Tuning a nanobody against CobU

The target is the cobalamin biosynthesis protein CobU from Anoxybacillus, possibly a single domain of it: MHFVSGGAFQGKRKWVNAHYSFTHTPYSWYCAYENMFPLPHDETASVVVLEGIEHWIREYFFPYTDDEKEAIMSYIYAWERWEKEKKRTVIWIGCDISQGIVPIDSHERAWRDAVGWTYQQLARICSRVDYIWCGMNEQIK

The starting binder is a 114-residue nanobody: QVQLVETGGGLVQPGGSLRLSCTASGFTFSSSIMTWYRQAPGKQRELVAVIASSRSRTNYTDSVRGRFTISRDNTKNMVYLQMNSLKPEDTAVYYCNVVDNTSWGQGTQVTVSS

Folding the sequences together gives this model.
């Protein structure tokens, strides 16, 4: 899998589109602000873009307990298994929300910590990691 | 090995109600993401409802929102689908599943006809 991170408005979506050149390839692009988290069971495309896991964590995996951690990991591994079963590609796009002031609200802090932990797991599991800054990539892995 | 057994289907009139049950085994149920799918004759299987490991986090396909309720009992390893205000369009085989499982149970037939 490929993990693409970076701050808000840094050009992550545009960079992924340019890098992969999705011409004539069946692909599905799921944005967390438009879609619930998709499940691999019935996915028919060969390329899947999963944009905004930080928002899905906020909406569907909170409060952040050990059960929710296991659920998030099972979800990531379900997509990894889907990729490995055939010639397929899974691309995760995550907004770097660790920038700026530590939130006063304990729920916002817990969400920020959950996202940070999840991104560490994605960076370990994915075979490639890029950080997007000012429309440019830095390949970290 | 994951096992999923769906029960509670039947024949019901439009406007009627049914409660589907799913008995699950072979995985850690309390940390699972559980789903209900349905497949009408000649159609693709479609997502109906999802429940996160937190019992309060649910979502539904638009055609069933406000009529169907997914719930879970982690002490019994069971998932439920309460179906109210049933329509002929809800006629399908209903399947439960866990997000990390690629195999399907037998399902349970729901038939809504006048």
């Amino acid at each position: 899998m490929h993990f693409v991170s970076g701050g808000a408005f840094q050009g992550k979506r545009k960079w992924v589109n340019a890098h992969y050149s999705f011409t004539h390839t069946p692909y599905s692009w799921y944005c967390a602000y438009e879609n619930m988290f998709p499940l691999p069971h019935d996915e028919t495309a060969s390329v899947v873009v999963l944009e905004g896991i930080e928002h899905w964590i906020r909406e569907y995996f909170f409060p952040y307990t050990d059960d929710e951690k296991e659920a998030i990991m099972s979800y990531i591994y379900a997509w990894e298994r889907w990729e490995k079963e055939k010639k397929r590609t899974v691309i995760w796009i995550g907004c770097d929300i660790s920038q700026g002031i530590v939130p006063i609200d304990s729920h916002e802090r817990a969400w920020r910590d959950a996202v940070g932990w999840t991104y560490q797991q994605l960076a370990r599991i994915c075979s490639r990691v890029d950080y997007i800054w000012c429309g440019m990539n830095e390949q970290i892995k | 090995q994951v096992q999923l057994v769906e029960t509670g289907g039947g024949l019901v009139q439009p406007g009627g109600s049914l409660r589907l049950s799913c008995t699950a085994s072979g995985f850690t149920f309390s940390s699972s993401i559980m789903t209900w799918y349905r497949q009408a004759p000649g159609k693709q299987r479609e997502l109906v409802a999802v429940i996160a490991s937190s019992r309060s986090r649910t979502n539904y396909t638009d055609s069933v929102r406000g009529r169907f309720t997914i719930s879970r009992d982690n002490t019994k390893n069971m998932v439920y689908l309460q179906m109210n205000s049933l329509k002929p369009e809800d006629t399908a085989v209903y399947y439960c599943n866990v997000v990390d499982n690629t195999s399907w149970g037998q399902g349970t037939q729901v038939t809504v006809s006048s």

The target site combines loop residues, including Met36, Phe37, Leu39 and Phe61, with helical ones, including His41, Tyr60, Asp67, Glu68, Glu70 and Arg81. All three of the binder's CDR loops and part of its framework meet this surface. Numbering is sequential along each chain, not by an antibody scheme. The structures and binding effects are all computed estimates that await experimental confirmation. Each round mutates the best design so far, called the template.

Round 1. N97P replaces Asn97 in CDR3, which rests against target His41. The mutation renders the binder less sticky in the prediction, and the template stands. The variant cannot be placed reliably on the target. Proline lacks a backbone NH and may distort the base of the loop.

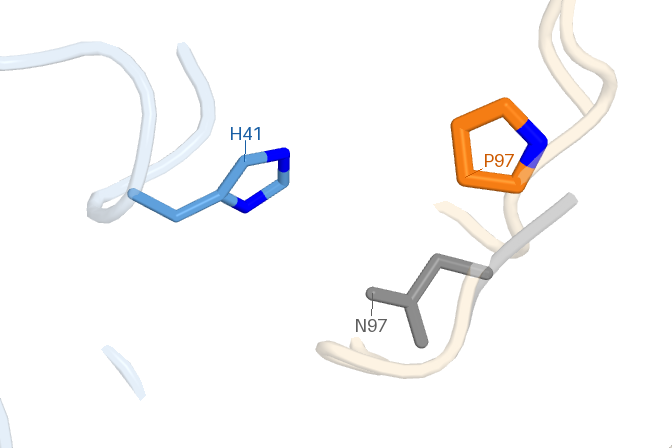
N97P beside target His41, with the old side chain gray, the new one orange and target residues blue. Each close-up shows one of several predicted models, with close polar atoms joined by dashes; the text goes by what most predictions agree on, which may be fewer bonds.

Round 2. S53Y+S54K+R57Y alters CDR2, where both serines hydrogen-bond to target Glu68 and Arg57 bonds to the backbone of target Glu59 and Phe62. The bottom line is poorer predicted binding. No dependable pose emerges. Larger residues at 53 and 54 may crowd the loop, but the three effects cannot be separated.

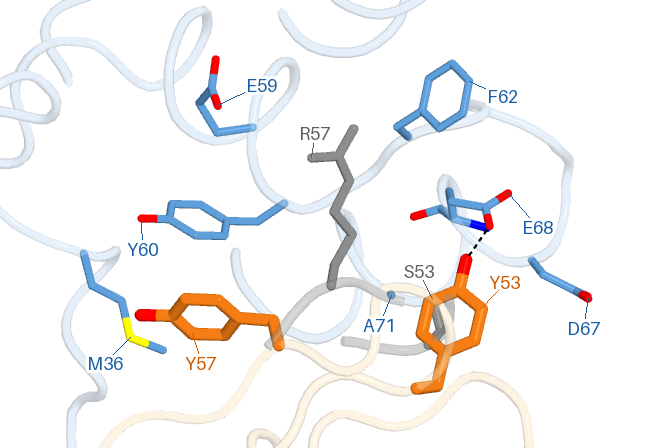
S53Y and R57Y with target Glu59, Tyr60, Phe62 and Glu68.

Round 3. S31F+D100A changes Ser31 in CDR1, which touches target Asp67 and hydrogen-bonds to Glu70, and Asp100 in CDR3, which forms a salt bridge with target Arg81. Bearing these mutations, the binder is expected to bind less strongly. Its placement is uncertain, though a phenyl ring may fit poorly against two carboxylates.

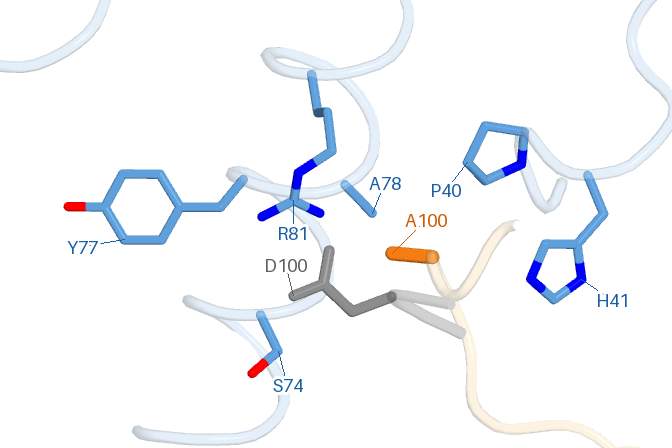
D100A, overlaid on the template's pose, with target Ser74, Ala78 and Arg81.

Round 4. S30L+R57Q+V99G affects Ser30, hydrogen-bonded to target Asp67, along with Arg57 at target Glu59 and Tyr60, and Val99, which lies against target Leu39. The modelled binder becomes less sticky. Without a reliable pose the cause is unclear, although glycine gives up valine's packing and could loosen CDR3.

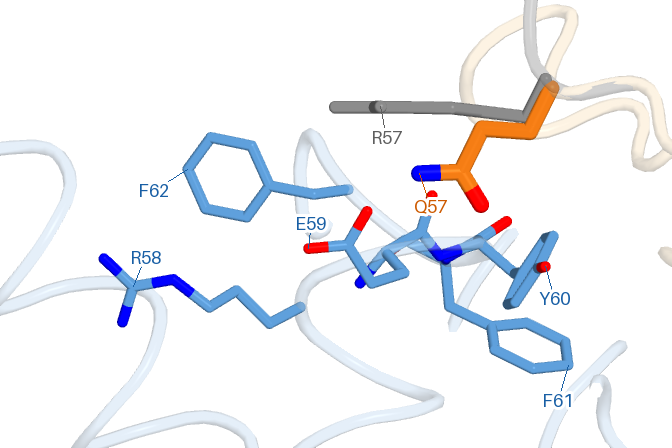
R57Q, overlaid on the template's pose, with target Glu59, Tyr60 and Phe62.

Round 5. R55N replaces a CDR2 arginine that has no lasting contact with the target. Predicted binding is essentially unaffected, so the template stays. Asn55 also makes no lasting contact, which probably explains the indifference, although binder Val50 now reaches target Phe37.

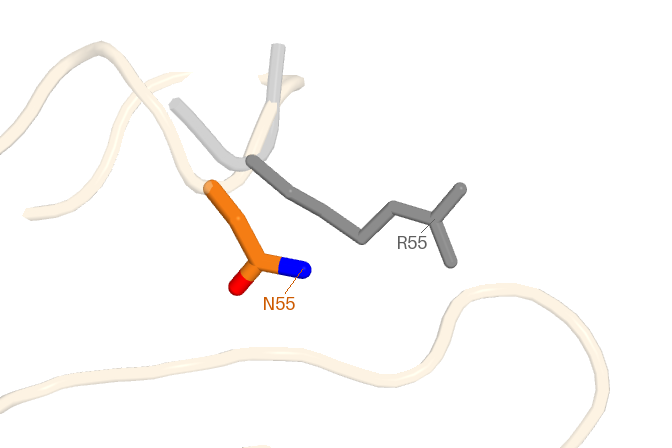
R55N, with no target residue near enough to be drawn.

Round 6. S30F+S54D changes the serines that hydrogen-bond to target Asp67 and Glu68, respectively. With this pair, the binder is predicted to bind less strongly. The pose is unresolved, but placing aspartate beside an acidic patch plausibly causes repulsion.

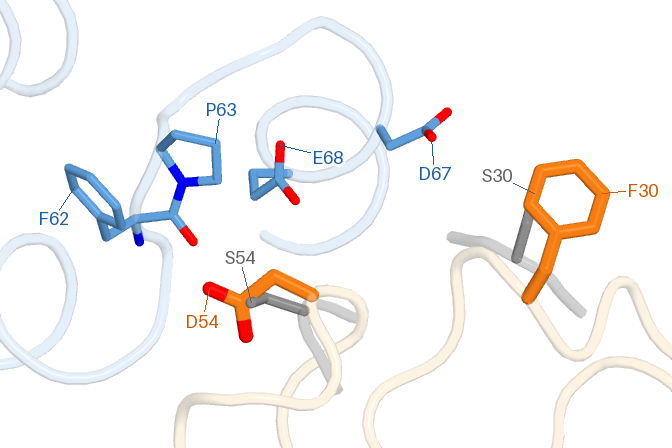
S30F and S54D with target Asp67 and Glu68.

Round 7. S54I+V98H+D100V replaces Ser54, whose backbone bonds to target Glu68, Val98, which grazes target His41, and Asp100, the partner of target Arg81. The computed binder is about as sticky as before, and the mutations are not kept. Ile54 loses contact, His98 still only grazes His41, and Val100 settles against target Ser74. Elsewhere, binder Ile33 reaches target Tyr75 and Arg57 forms a salt bridge with Glu59. Such gains may offset the losses, suggesting that the salt bridge to Arg81 is replaceable.

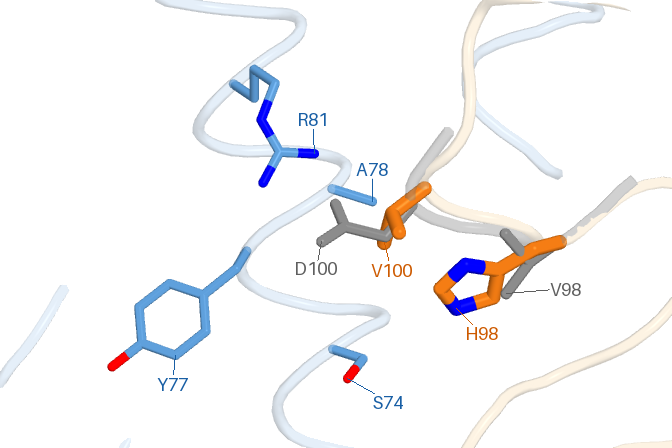
V98H and D100V with target Ser74, Ala78 and Arg81.

Round 8. S31A+R55N removes the hydroxyl that bonds to target Glu70 and again replaces the non-contacting Arg55. The result is greatly improved predicted binding, and this becomes the template. Ala31 keeps the packing on Asp67 and Glu70 without the hydrogen bond, while Asn55 remains out of contact. Since R55N alone was neutral, the gain points to S31A, at least alongside Asn55. A methyl group may fit here without the cost of stripping water from a hydroxyl.

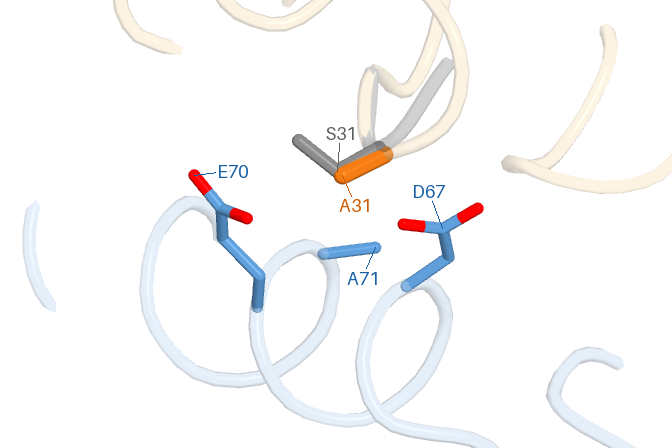
S31A with target Asp67, Glu70 and Ala71.

Round 9. A52I enlarges a CDR2 alanine that only brushes target Tyr60. Carrying it, the binder is predicted to bind more strongly, and the mutation is kept. Ile52 packs against target Phe37, Tyr60 and Phe61, probably filling hydrophobic space that alanine left empty. Binder Asn55 and Arg57 gain hydrogen bonds to the Phe62 backbone, while Val50 loses Phe37 and Val99 loses Leu39.

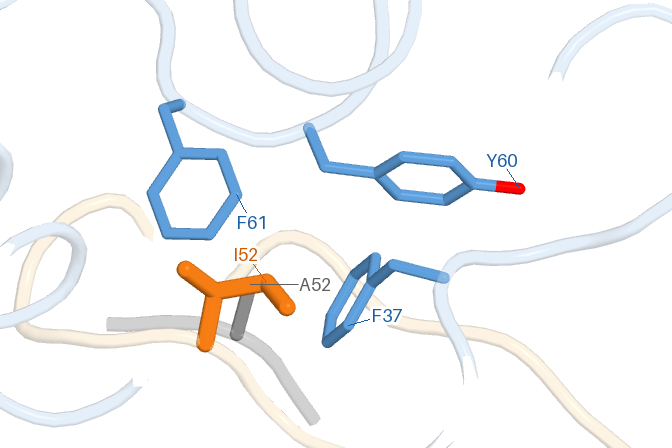
A52I with target Phe37, Tyr60 and Phe61.

Round 10. S30V+S54F+D100E starts from a template in which Ser30 grazes target Asp67, Ser54 hydrogen-bonds to it, and Asp100 touches target Ala78 and bonds through its backbone to Arg81. The combination makes the modelled binder far less sticky. Val30 still grazes Asp67, and Glu100 keeps the backbone bond but loses Ala78. Phe54 makes no lasting contact, and neighboring Asn55 loses its bonds to target Tyr60 and Glu68. A disturbed CDR2 is a likely contributor, though no mutation is isolated.

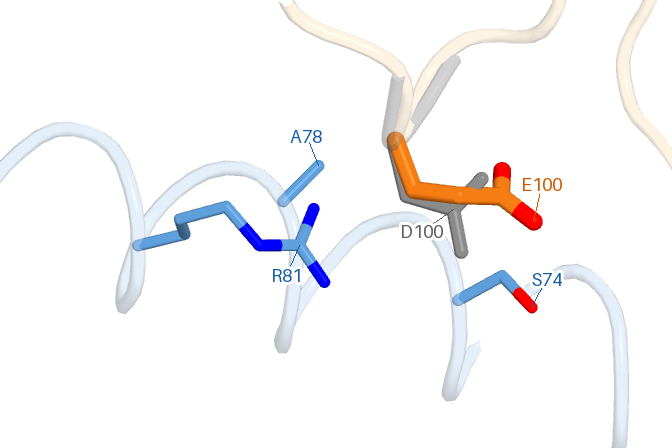
D100E with target Ser74, Ala78 and Arg81.

Round 11. T28N+S53T+D100T changes Thr28, which brushes target Glu70, Ser53, which hydrogen-bonds to Glu68, and Asp100, beside Ala78 and Arg81. On balance, predicted binding improves, and all three enter the template. Asn28 packs on Glu70 and hydrogen-bonds to it, as suits an amide facing a carboxylate. Thr53 loses contact, but Ser54 takes over Glu68 and gives up its bond to Asp67. Thr100 meets target Ser74 and keeps the backbone bond to Arg81. Binder Ile33 and Val99 gain Tyr75, while Ile52 loses Tyr60. The credit belongs to the set.

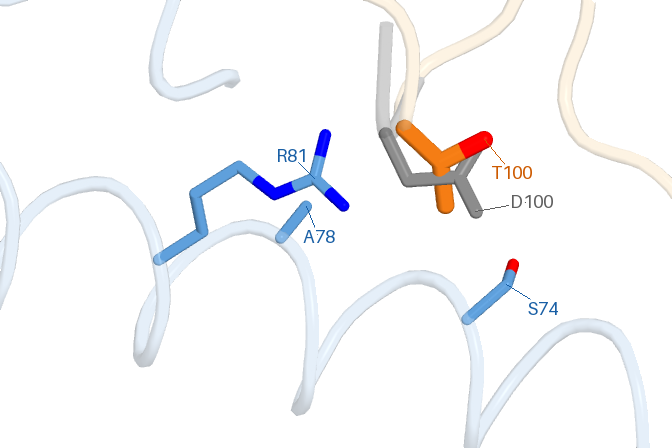
D100T with target Ser74, Ala78 and Arg81.

Round 12. S30H replaces a serine in marginal contact with target Asp67. Bearing this substitution, the binder has about the same computed affinity, and the template stands. His30 does hydrogen-bond to Asp67, but a bond at the edge of an interface may merely replace one with water.

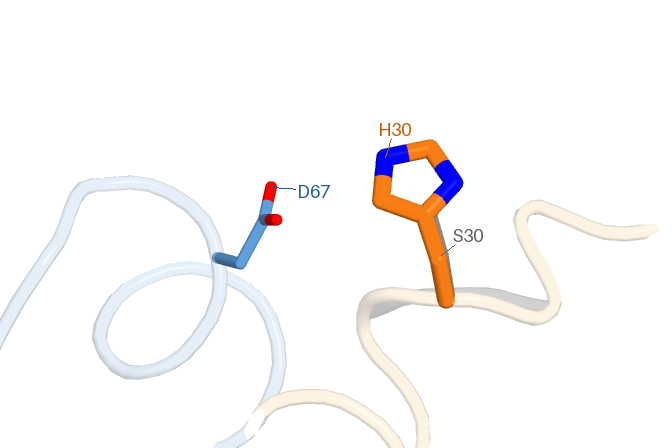
S30H with target Asp67.

Round 13. S30V+N97G+V99Y changes Ser30 near target Asp67, Asn97 against His41, and Val99, now against Ser74 and Tyr75. These mutations leave the binder far less sticky in the model. Val30 remains marginal, Gly97 loses His41, and Tyr99 adds target Ala78, while binder Ile33 loses target Ala71. New CDR2 contacts with Tyr60, Phe62 and Glu68 do not compensate. Glycine may leave a gap, and the bulky tyrosine may shift the binder.

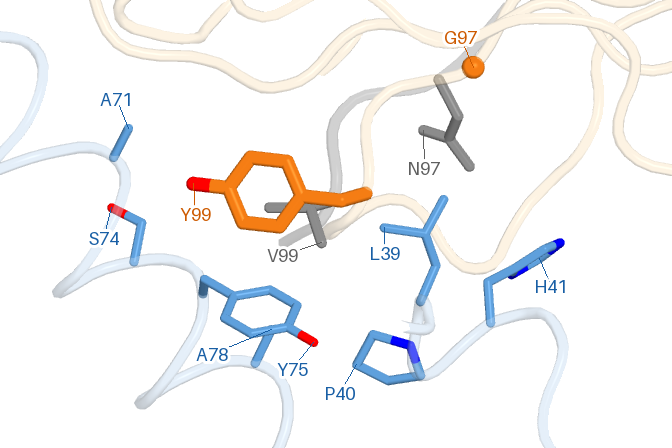
N97G and V99Y with target His41, Ser74, Tyr75 and Ala78.

Round 14. S32F+R57N+V99N replaces Ser32, which grazes target Ala71, Arg57, which lies on Tyr60, and Val99, against Ser74 and Tyr75. The upshot is much poorer predicted binding. Phe32 reaches Ser74, Asn57 bonds to the Tyr60 and Phe62 backbone, and Asn99 bonds to Ser74. The framework also gains polar links to target His41 and Asp42. However, position 99 loses Tyr75, and binder Asn28, Ala31 and Ile33 lose packing on Glu70, Asp67 and Ala71, respectively. The added polar contacts apparently cannot repay the lost fit.

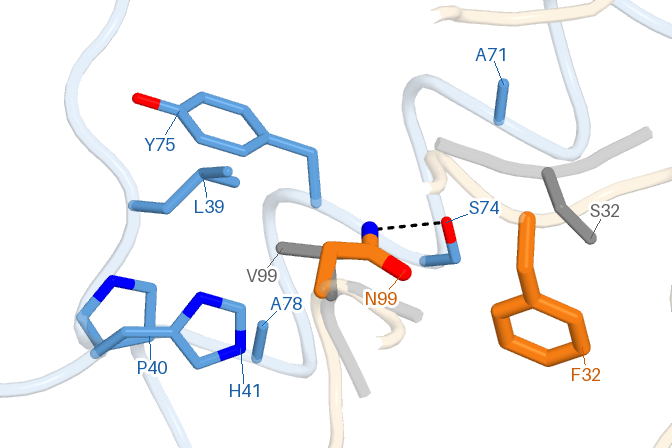
S32F and V99N with target Ala71, Ser74 and Tyr75.

Round 15. I33V+S54T shortens Ile33, which packs among target Phe37, Phe61, Ala71 and Tyr75, and adds a methyl group to Ser54, which touches Asp67 and bonds to Glu68. So modified, the binder is expected to bind less strongly. Val33 retains only Phe37, Thr54 merely brushes Glu68, and binder Val99 loses Ser74. Both mutations look conservative, yet each gives up contacts, and either could explain the decline.

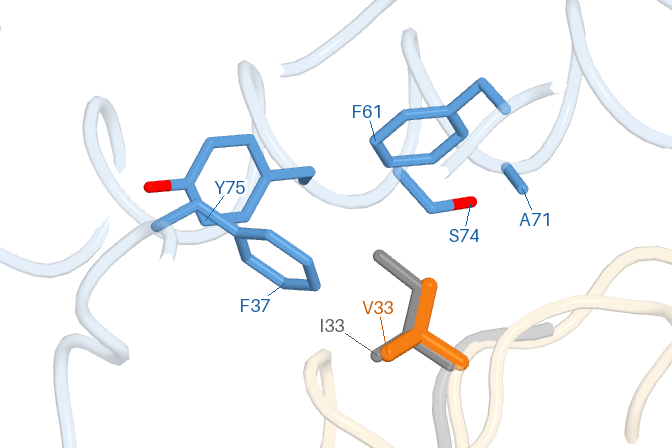
I33V with target Phe37, Phe61, Ala71 and Tyr75.

The best design is the round 11 template, T28N+S31A+A52I+S53T+R55N+D100T, which has a confidently modelled interface and far better predicted binding than the start: QVQLVETGGGLVQPGGSLRLSCTASGFNFSASIMTWYRQAPGKQRELVAVIITSNSRTNYTDSVRGRFTISRDNTKNMVYLQMNSLKPEDTAVYYCNVVTNTSWGQGTQVTVSS

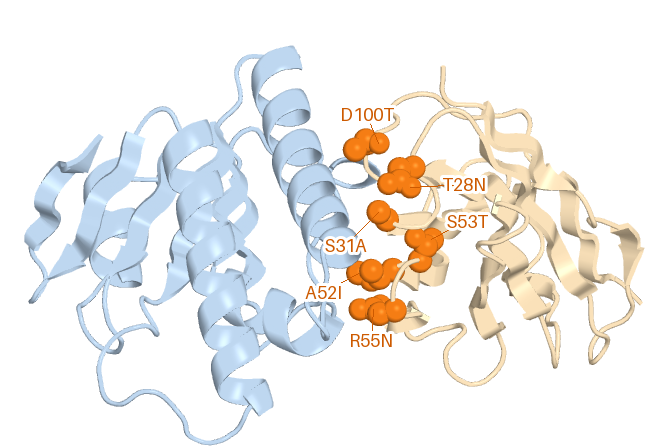
The final complex, with the target pale blue, the binder pale orange and the mutated side chains as orange spheres.

The predictions favor a hydrophobic center, with binder Ile33 and Ile52 against target Phe37 and Phe61, and a compact Val99 against Ser74 and Tyr75. Along the target's acidic stretch from Asp67 to Glu70, they favor alanine at binder position 31 and modest, uncharged hydrogen-bond donors such as Asn28 and Ser54. Binder Asn55, Arg57 and Asn59 hold the region around target Tyr60, while Tyr37, Asn97, Asn101 and Trp104 surround target His41. Position 100 can be uncharged, with its backbone bonding to target Arg81.

Proline at 97 is disfavored. On evidence from combined mutations, so are glycine at 97, aromatic residues at 31, 32, 53, 54 or 99, aspartate at 54, glycine or asparagine at 99, and a shorter side chain at 33. Across these models, close packing is a better guide than added hydrogen bonds.